# Minibinder designs against a Paenibacillus cytoplasmic protein

The target was a cytoplasmic protein from Paenibacillus, possibly a single domain of it.

Target sequence: MDADDAPSAFKQTKFASSYEARLHQTPSPNNKTVGFEGQRGETKCILKPPPDPELKKILDEAGINGINYKIGVPDFSPVAKAELEIDHMVGGVGSNGTKARTANFKQADIKFAEQLNNSPELASQFGLTPGKIKAGDIADVREELKLTWHELNDGKTIQLVPSEINSKFGHLGGVGEINAGAFEPGGFADN

Starting binder: SILLEILETSKSPLDFLRRIKKTYLKYKDKYGQDFINDVIQFFKDLGVVGIENQDDLDDYLEEFN

Computed backbone of the complex, before any changes:
């Protein structure tokens, strides 16, 4: 695969976050569930024995045995159920970080609902009938199917991925990247 | 809070993580699960993904000495 065909997560070459900051948020060598086949943050992260049954099921269904990392970020594209861009991805620290993720998810739910209302084939894959799909229906589907919006580090792309994959394959995502921008030239997150 | 103070006064990502680890180990037994949950939630609020419980947090912080 050349750079033009690279997954969205791997197309990004400039980061507000430092490599050190991203690397420290990837699964550590002491993680009991997952581990890197080679260099941490630069290789495939796979299940440690005994394999977590839910993670193994998800990976097997996608035809893969782990999640590829590059420059400290994961590529969830092989397990992603949707991908779109939101206009105003936000970050925050302390309690504002939780509000930021909630705001990003609402934007994604709204856009995805619009997309599904215009695509009967895609809507049917989520068990929805186009025409009256609302953001709340998307949120309900996410809860039922155990899916989570994953903010990419480009500050605009958001992927709908299995919640267990997102939580067990640790990372610094788009919110963390935006927060690192608040630590800008001269800040400790950029060093 | 002490966690935010550490964030604001640390010189680097590694310095921050080492100081968080020291604070966590110093106080986790004294203040118990509520404090542990506060540390977990603090990392979640920063945009860190993959720390859902105490075992995750312990594994994560182990390397920062």
């Amino acid at each position: 695969m050349d750079a033009d065909d690279a997954p969205s997560a791997f197309k990004q070459t400039k980061f507000a976050s430092s490599y050190e900051a991203r690397l420290h948020q990837t699964p550590s060598p002491n993680n009991k569930t997952v581990g890197f086949e080679g260099q941490r943050g630069e290789t495939k992260c796979i299940l440690k024995p005994p394999p977590d049954p839910e993670l193994k099921k998800i990976l097997d269904e996608a035809g893969i045995n782990g999640i590829n990392y590059k420059i400290g970020v994961p590529d969830f594209s092989p397990v992603a159920k949707a991908e779109l861009e939101i206009d105003h991805m936000v970050g925050g620290v302390g309690s504002n970080g939780t509000k930021a993720r909630t705001a990003n998810f609402k934007q994604a739910d709204i856009k995805f609902a619009e997309q599904l209302n215009n695509s009967p084939e895609l809507a049917s894959q989520f068990g929805l009938t186009p025409g009256k799909i609302k953001a709340g229906d998307i949120a309900d589907v996410r809860e039922e199917l155990k899916l989570t919006w994953h903010e990419l580090n480009d500050g605009k792309t958001i992927q709908l991925v299995p919640s267990e994959i997102n939580s067990k394959f640790g990372h610094l995502g788009g919110v963390g990247e935006i927060n690192a921008g608040a630590f800008e030239p001269g800040g400790f997150a950029d060093n | 809070s002490i966690l935010l103070e550490i964030l604001e006064t640390s010189k680097s990502p590694l310095d921050f993580l080492r100081r968080i680890k020291k604070t966590y180990l110093k106080y986790k037994d004294k203040y118990g699960q509520d404090f542990i949950n506060d540390v977990i939630q603090f990392f979640k609020d920063l945009g860190v993904v993959g720390i859902e419980n105490q075992d995750d947090l312990d594994d994560y912080l182990e390397e920062f000495n």

All structures and binding outcomes here were predicted by computation, and none was measured.

## Glu8Lys, Leu46Met, Asp56Glu and Glu62Lys

These four binder replacements ranked better than the start, and the design became the incumbent. Lys8, in helix 1, gained packing against target Phe188 and Ala189, while the longer Glu56, in helix 4, reached a salt bridge with target Lys168. Met46 kept the backbone hydrogen bond to target Asn179, and Lys62 still lay against target Asn30. Either new interaction could have helped.

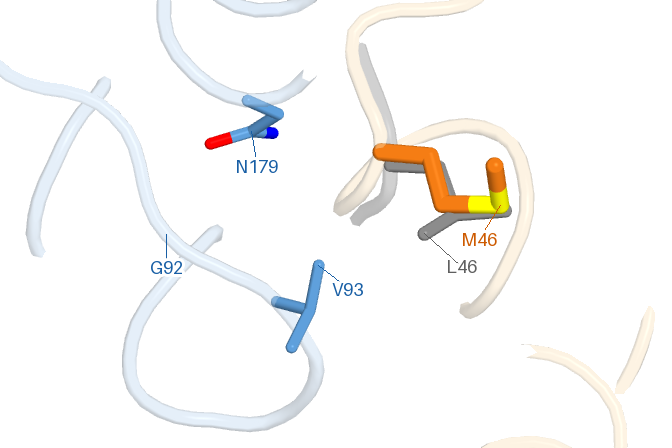
Leu46Met near target Gly92, Val93 and Asn179, with the old side chain gray, the new one orange and the target blue. The close-ups each come from a single predicted structure, whose polar contacts are dashed; a bond that most other predictions lack is treated as absent in the text.

## Asp45His, Val48Tyr, Gly50His and Tyr60Glu

This design scored far below the incumbent and had no reliable pose. Asp45, in helix 3, had hydrogen-bonded to target Thr98. Loop residue Val48 and helix 4's Tyr60 had both rested on target Gln25, with Tyr60 adding a hydrogen bond. Larger side chains at 45, 48 and 50 may have crowded the interface, while glutamate removed the ring at 60.

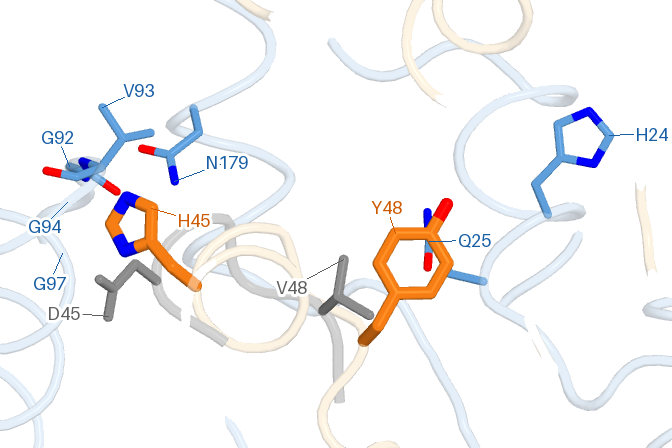
Asp45His and Val48Tyr, overlaid on the earlier pose, near target Gln25, Gly94 and Asn179.

## Asp45Asn, Lys62Tyr and Glu63Gln

By the model, this combination was much less likely to bind, and its placement was uncertain. Neutral Gln63 could not reproduce Glu63's salt bridge with target Arg40, a plausible cost. However, Asn45 also altered the group bonding to target Thr98, and Tyr62 put a ring where lysine had met target Asn30.

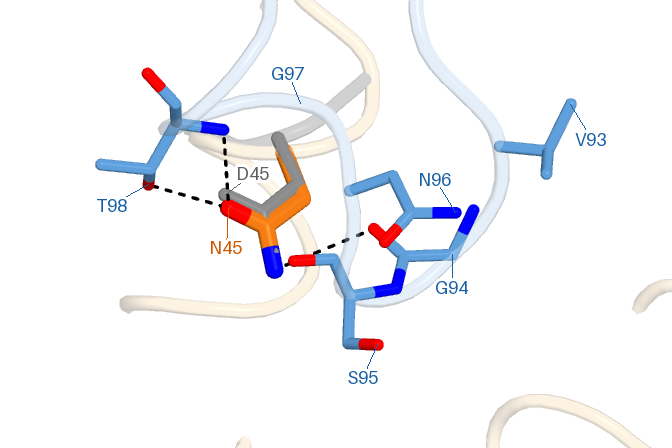
Asp45Asn beside target Gly94, Ser95 and Thr98.

## Leu4Tyr, Thr9Ser and Pro13Val

The design with these replacements ranked better and took over as incumbent. In helix 1, Leu4 had touched target Phe188, whereas Tyr4 lay against target Ser95. Val13, in helix 2, kept proline's contact with target Ala21, and position 9 had no lasting contact either way. Binder Asp45 lost its packing on target Gly94. The contacts did not clearly explain the gain.

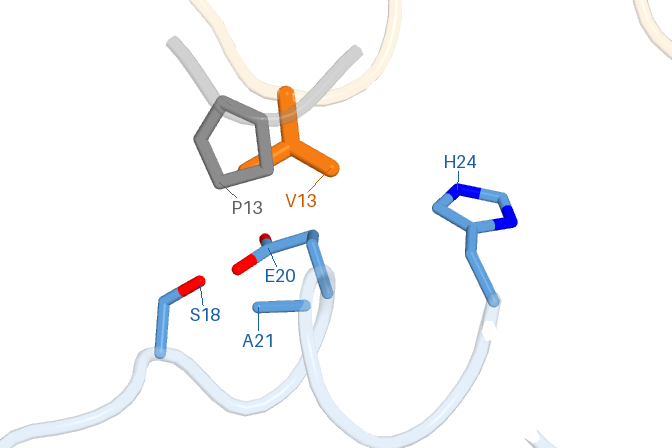
Pro13Val near target Ser18, Glu20, Ala21 and His24.

## Asp55Glu and Asp58Glu

Lengthening these two acids in helix 4 was computed to be strongly favorable, and both were carried forward. Asp55 had no steady partner, but Glu55 formed a salt bridge with target Lys32, probably because the extra methylene gave it enough reach. Glu58 stayed out of steady contact. Binder Val13, Phe16 and Val48 also gained packing against target Phe188, so the benefit may have involved the seating of the whole binder.

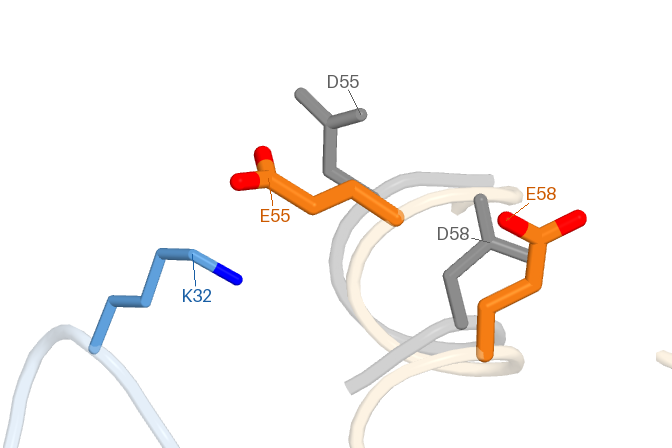
Asp55Glu and Asp58Glu with target Lys32.

## Glu56Tyr and Glu63Trp

This pair ranked far worse, with no dependable model of the complex. Glu56 had paired with target Lys168, and Glu63 had paired with target Arg40 while hydrogen-bonding to target His24. Aromatic rings added bulk and removed the negative charge that presumably suited these basic partners.

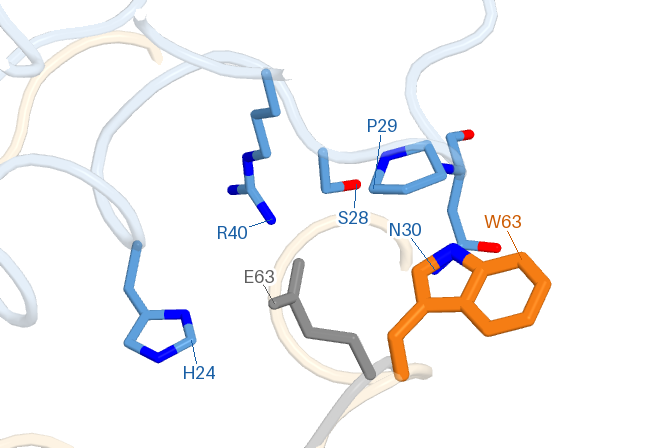
Glu63Trp, overlaid on the earlier pose, near target His24, Asn30 and Arg40.

## Leu7Phe and Glu52His

The result scored well below the incumbent. Phe7, in helix 1, kept leucine's contact with target Phe183 and added Phe188, while loop residue His52 packed against target Ser167, which glutamate had only grazed. Binder Lys44 also gained a backbone hydrogen bond to target Arg101. However, binder Asp45 lost its bond to the backbone of target Thr98, and binder Val48 left Phe188. The new contacts may have come at the expense of a better fit.

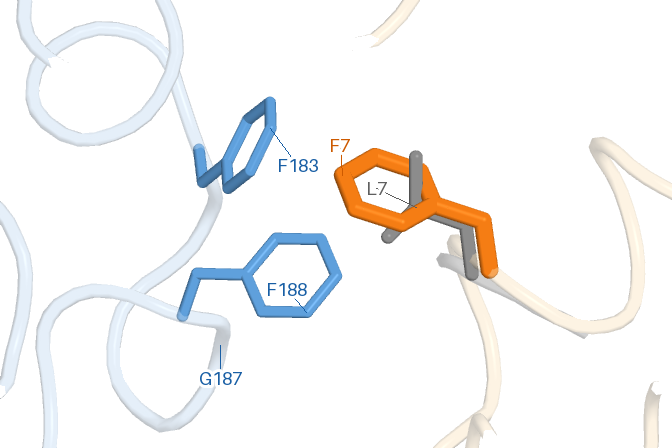
Leu7Phe near target Phe183, Gly187 and Phe188.

## Leu7Ile and Tyr60Leu

These replacements were computed to be highly unfavorable and left the pose unresolved. Isoleucine changed the branching of the side chain facing target Phe183. Leu60 lacked the ring and hydroxyl with which tyrosine had packed against and bonded to target Gln25. Either change could have been responsible.

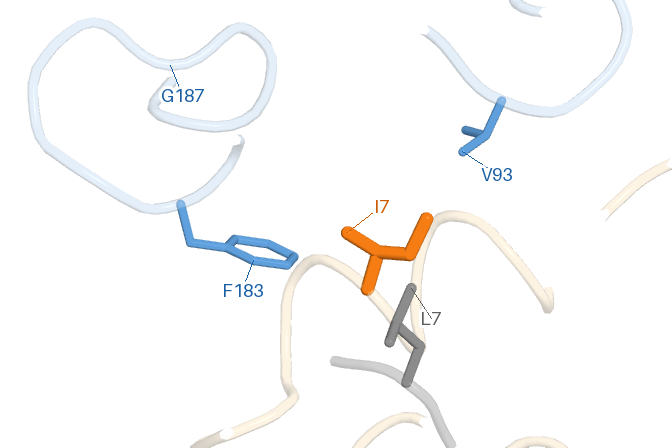
Leu7Ile near target Val93, Phe183 and Gly187.

## Val13Ile, Leu17Trp, Gly47Phe and Asp59Ser

The model judged this design far less likely to bind and could not place it with confidence. In helix 2, Val13 had fitted against target Glu20, Ala21 and Phe188, and Leu17 against target His24. Loop residue Gly47 had skimmed the target between His171 and Asn179. Enlarging all three may have overfilled the interface, while Ser59 gave up the charge that had paired with target Lys32.

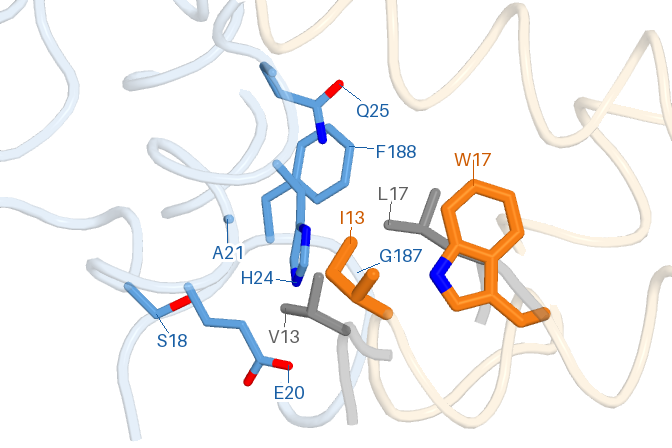
Val13Ile and Leu17Trp, overlaid on the earlier pose, near target Ala21, His24 and Phe188.

## Met46Leu and Gly47Ser

This design ranked much worse and yielded no trustworthy pose. Met46, in helix 3, had by now packed against target Phe188 as well as bonding through its backbone to target Asn179. Leucine had been tolerated in the starting binder, so suspicion fell on Ser47, which may have lacked the room or backbone freedom available to glycine. Neither was tested alone.

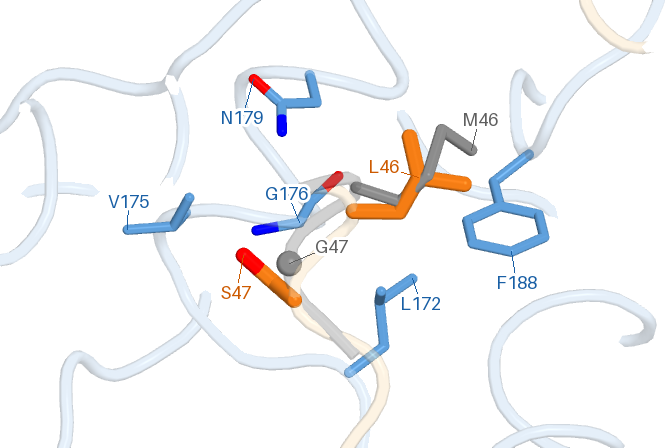
Met46Leu and Gly47Ser, overlaid on the earlier pose, near target Leu172, Asn179 and Phe188.

## Tyr4Phe and Asp59Pro

Together these scored far below the incumbent, and the binding mode was uncertain. Phe4 removed only the hydroxyl from a residue that had lain against target Gly94. Pro59 looked more disruptive: it removed the acid that had touched target Asn30 and paired with target Lys32, and it could have distorted helix 4.

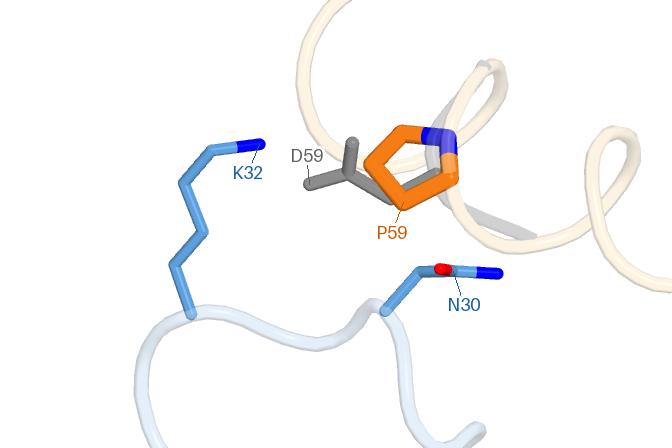
Asp59Pro, overlaid on the earlier pose, beside target Asn30 and Lys32.

## Glu55Gln and Glu56Gln

Swapping both acids for amides was computed to be strongly unfavorable. The salt bridges to target Lys32 and Lys168 dwindled to glancing contacts. Binder Val13 and Phe16 also left target Phe188, and binder Asp45 lost its bond to the backbone of target Thr98, although binder Glu52 gained packing on target Ser167. Since glutamine is about the size of glutamate, this pointed to charge as important at one or both positions.

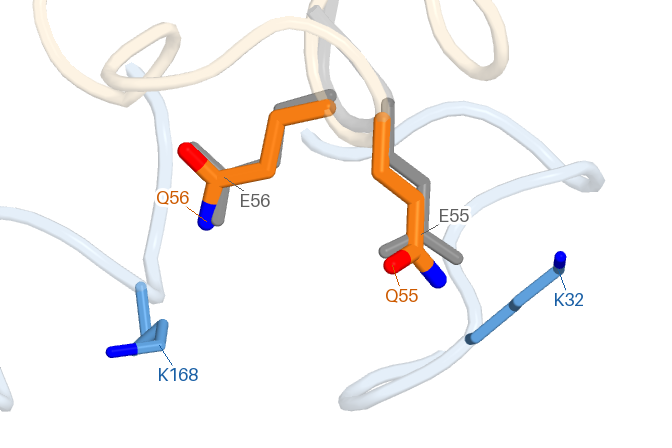
Glu55Gln and Glu56Gln with target Lys32 and Lys168.

## Phe16Arg, Val48Ile and Asp59Glu

This design ranked far worse than the incumbent. Arg16, in helix 2, had no steady contact where phenylalanine had met target Phe188. Ile48 kept target Gln25 but lost Phe188, as did binder Val13 and Met46. Glu59 preserved the salt bridge to target Lys32 but left target Asn30. Binder Tyr60 gained contacts with target His24, while binder Asp45 lost its bond to the target Thr98 backbone. Breaking up the hydrophobic cluster around Phe188 was a likely cause.

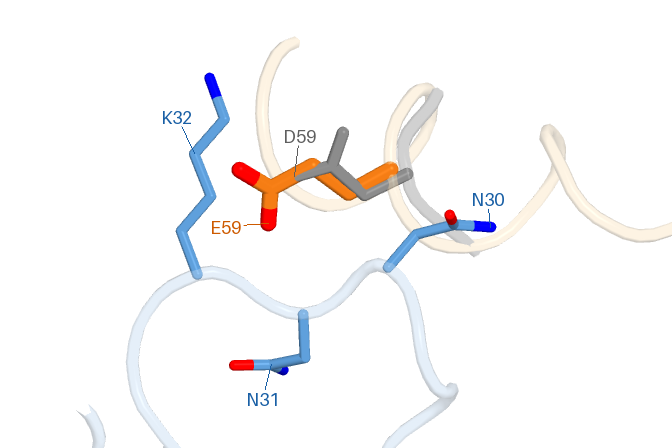
Asp59Glu near target Asn30, Asn31 and Lys32.

## Gln41His, Asp45Asn, Gly47Tyr and Gly50Arg

Binding was predicted to be much less likely with this set, which had no convincing pose. In helix 3, Gln41 and Asp45 had both hydrogen-bonded to target Thr98, and Asp45 had also nestled against target Ser95 and Gly97. Those bonds may have suffered, and large side chains may not have fitted in place of the loop glycines, with Gly50 having lain close to target Ser167 and Gly170.

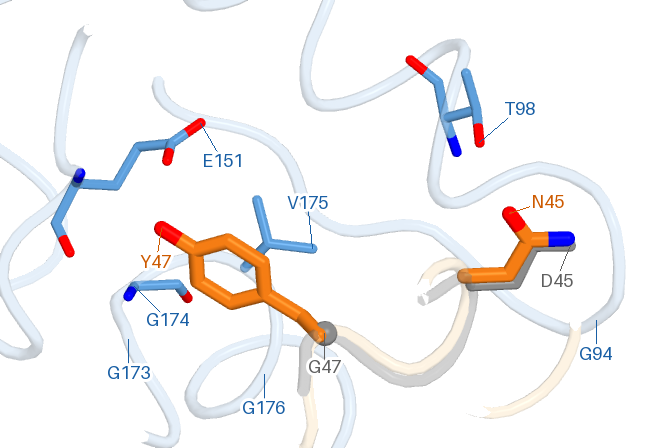
Asp45Asn and Gly47Tyr, overlaid on the earlier pose, near target Thr98, Gly173 and Val175.

## Val48Thr and Lys62Arg

The pair scored far below the incumbent. Thr48 added a hydrogen bond to target Gln25 but lost valine's contact with target Phe188. Arg62 still touched target Asn30 but brought positive charge close to target Lys32. Binder Leu7 gained contact with Phe188 and binder Tyr60 bonded to the target His24 backbone, while binder Val13, Asp45 and Asp59 each lost a contact. Added polarity beside Phe188 and charge repulsion were both plausible costs.

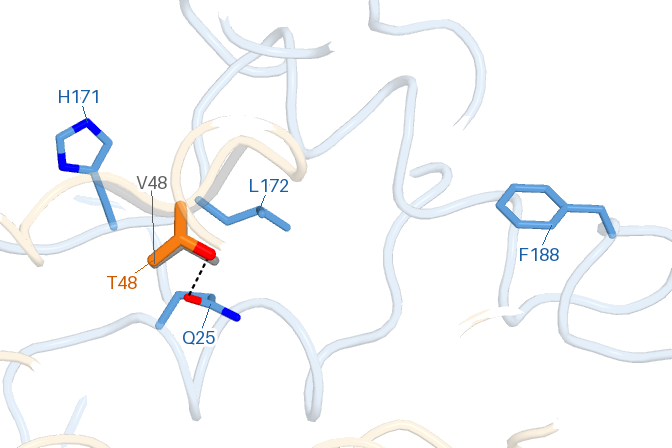
Val48Thr near target Gln25, His171, Leu172 and Phe188.

## The final design and what the target wants

The best design combined Leu4Tyr, Glu8Lys, Thr9Ser, Pro13Val, Leu46Met, Asp55Glu, Asp56Glu, Asp58Glu and Glu62Lys. It ranked far better than the start and had a confidently predicted interface.

Final binder: SILYEILKSSKSVLDFLRRIKKTYLKYKDKYGQDFINDVIQFFKDMGVVGIENQEELEDYLKEFN

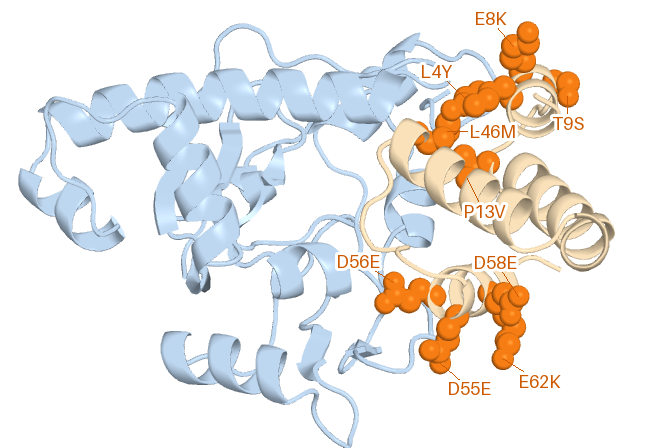
The final complex, with the target pale blue, the binder pale orange and side chains that differ from the start as orange spheres.

The predictions favored hydrophobic binder residues around target Phe188 (Val13, Phe16, Met46 and Val48), with Leu7 on target Phe183 and Leu17 and Phe64 on target His24. They also favored acids along helix 4: Glu55 and Asp59 for target Lys32, Glu56 for target Lys168 and Glu63 for target Arg40. Hydrogen bonds linked binder Gln41 and Asp45 to target Thr98, binder Tyr60 to target Gln25, and the backbone of binder Val49 to that of target His171.

Every design was a combination, so single-position preferences remained inferences. With that caveat, the predictions favored keeping glycine at binder positions 47 and 50, and avoiding neutralized interface acids, polar residues facing target Phe188, proline within helix 4 and extra bulk at sites that already fitted closely.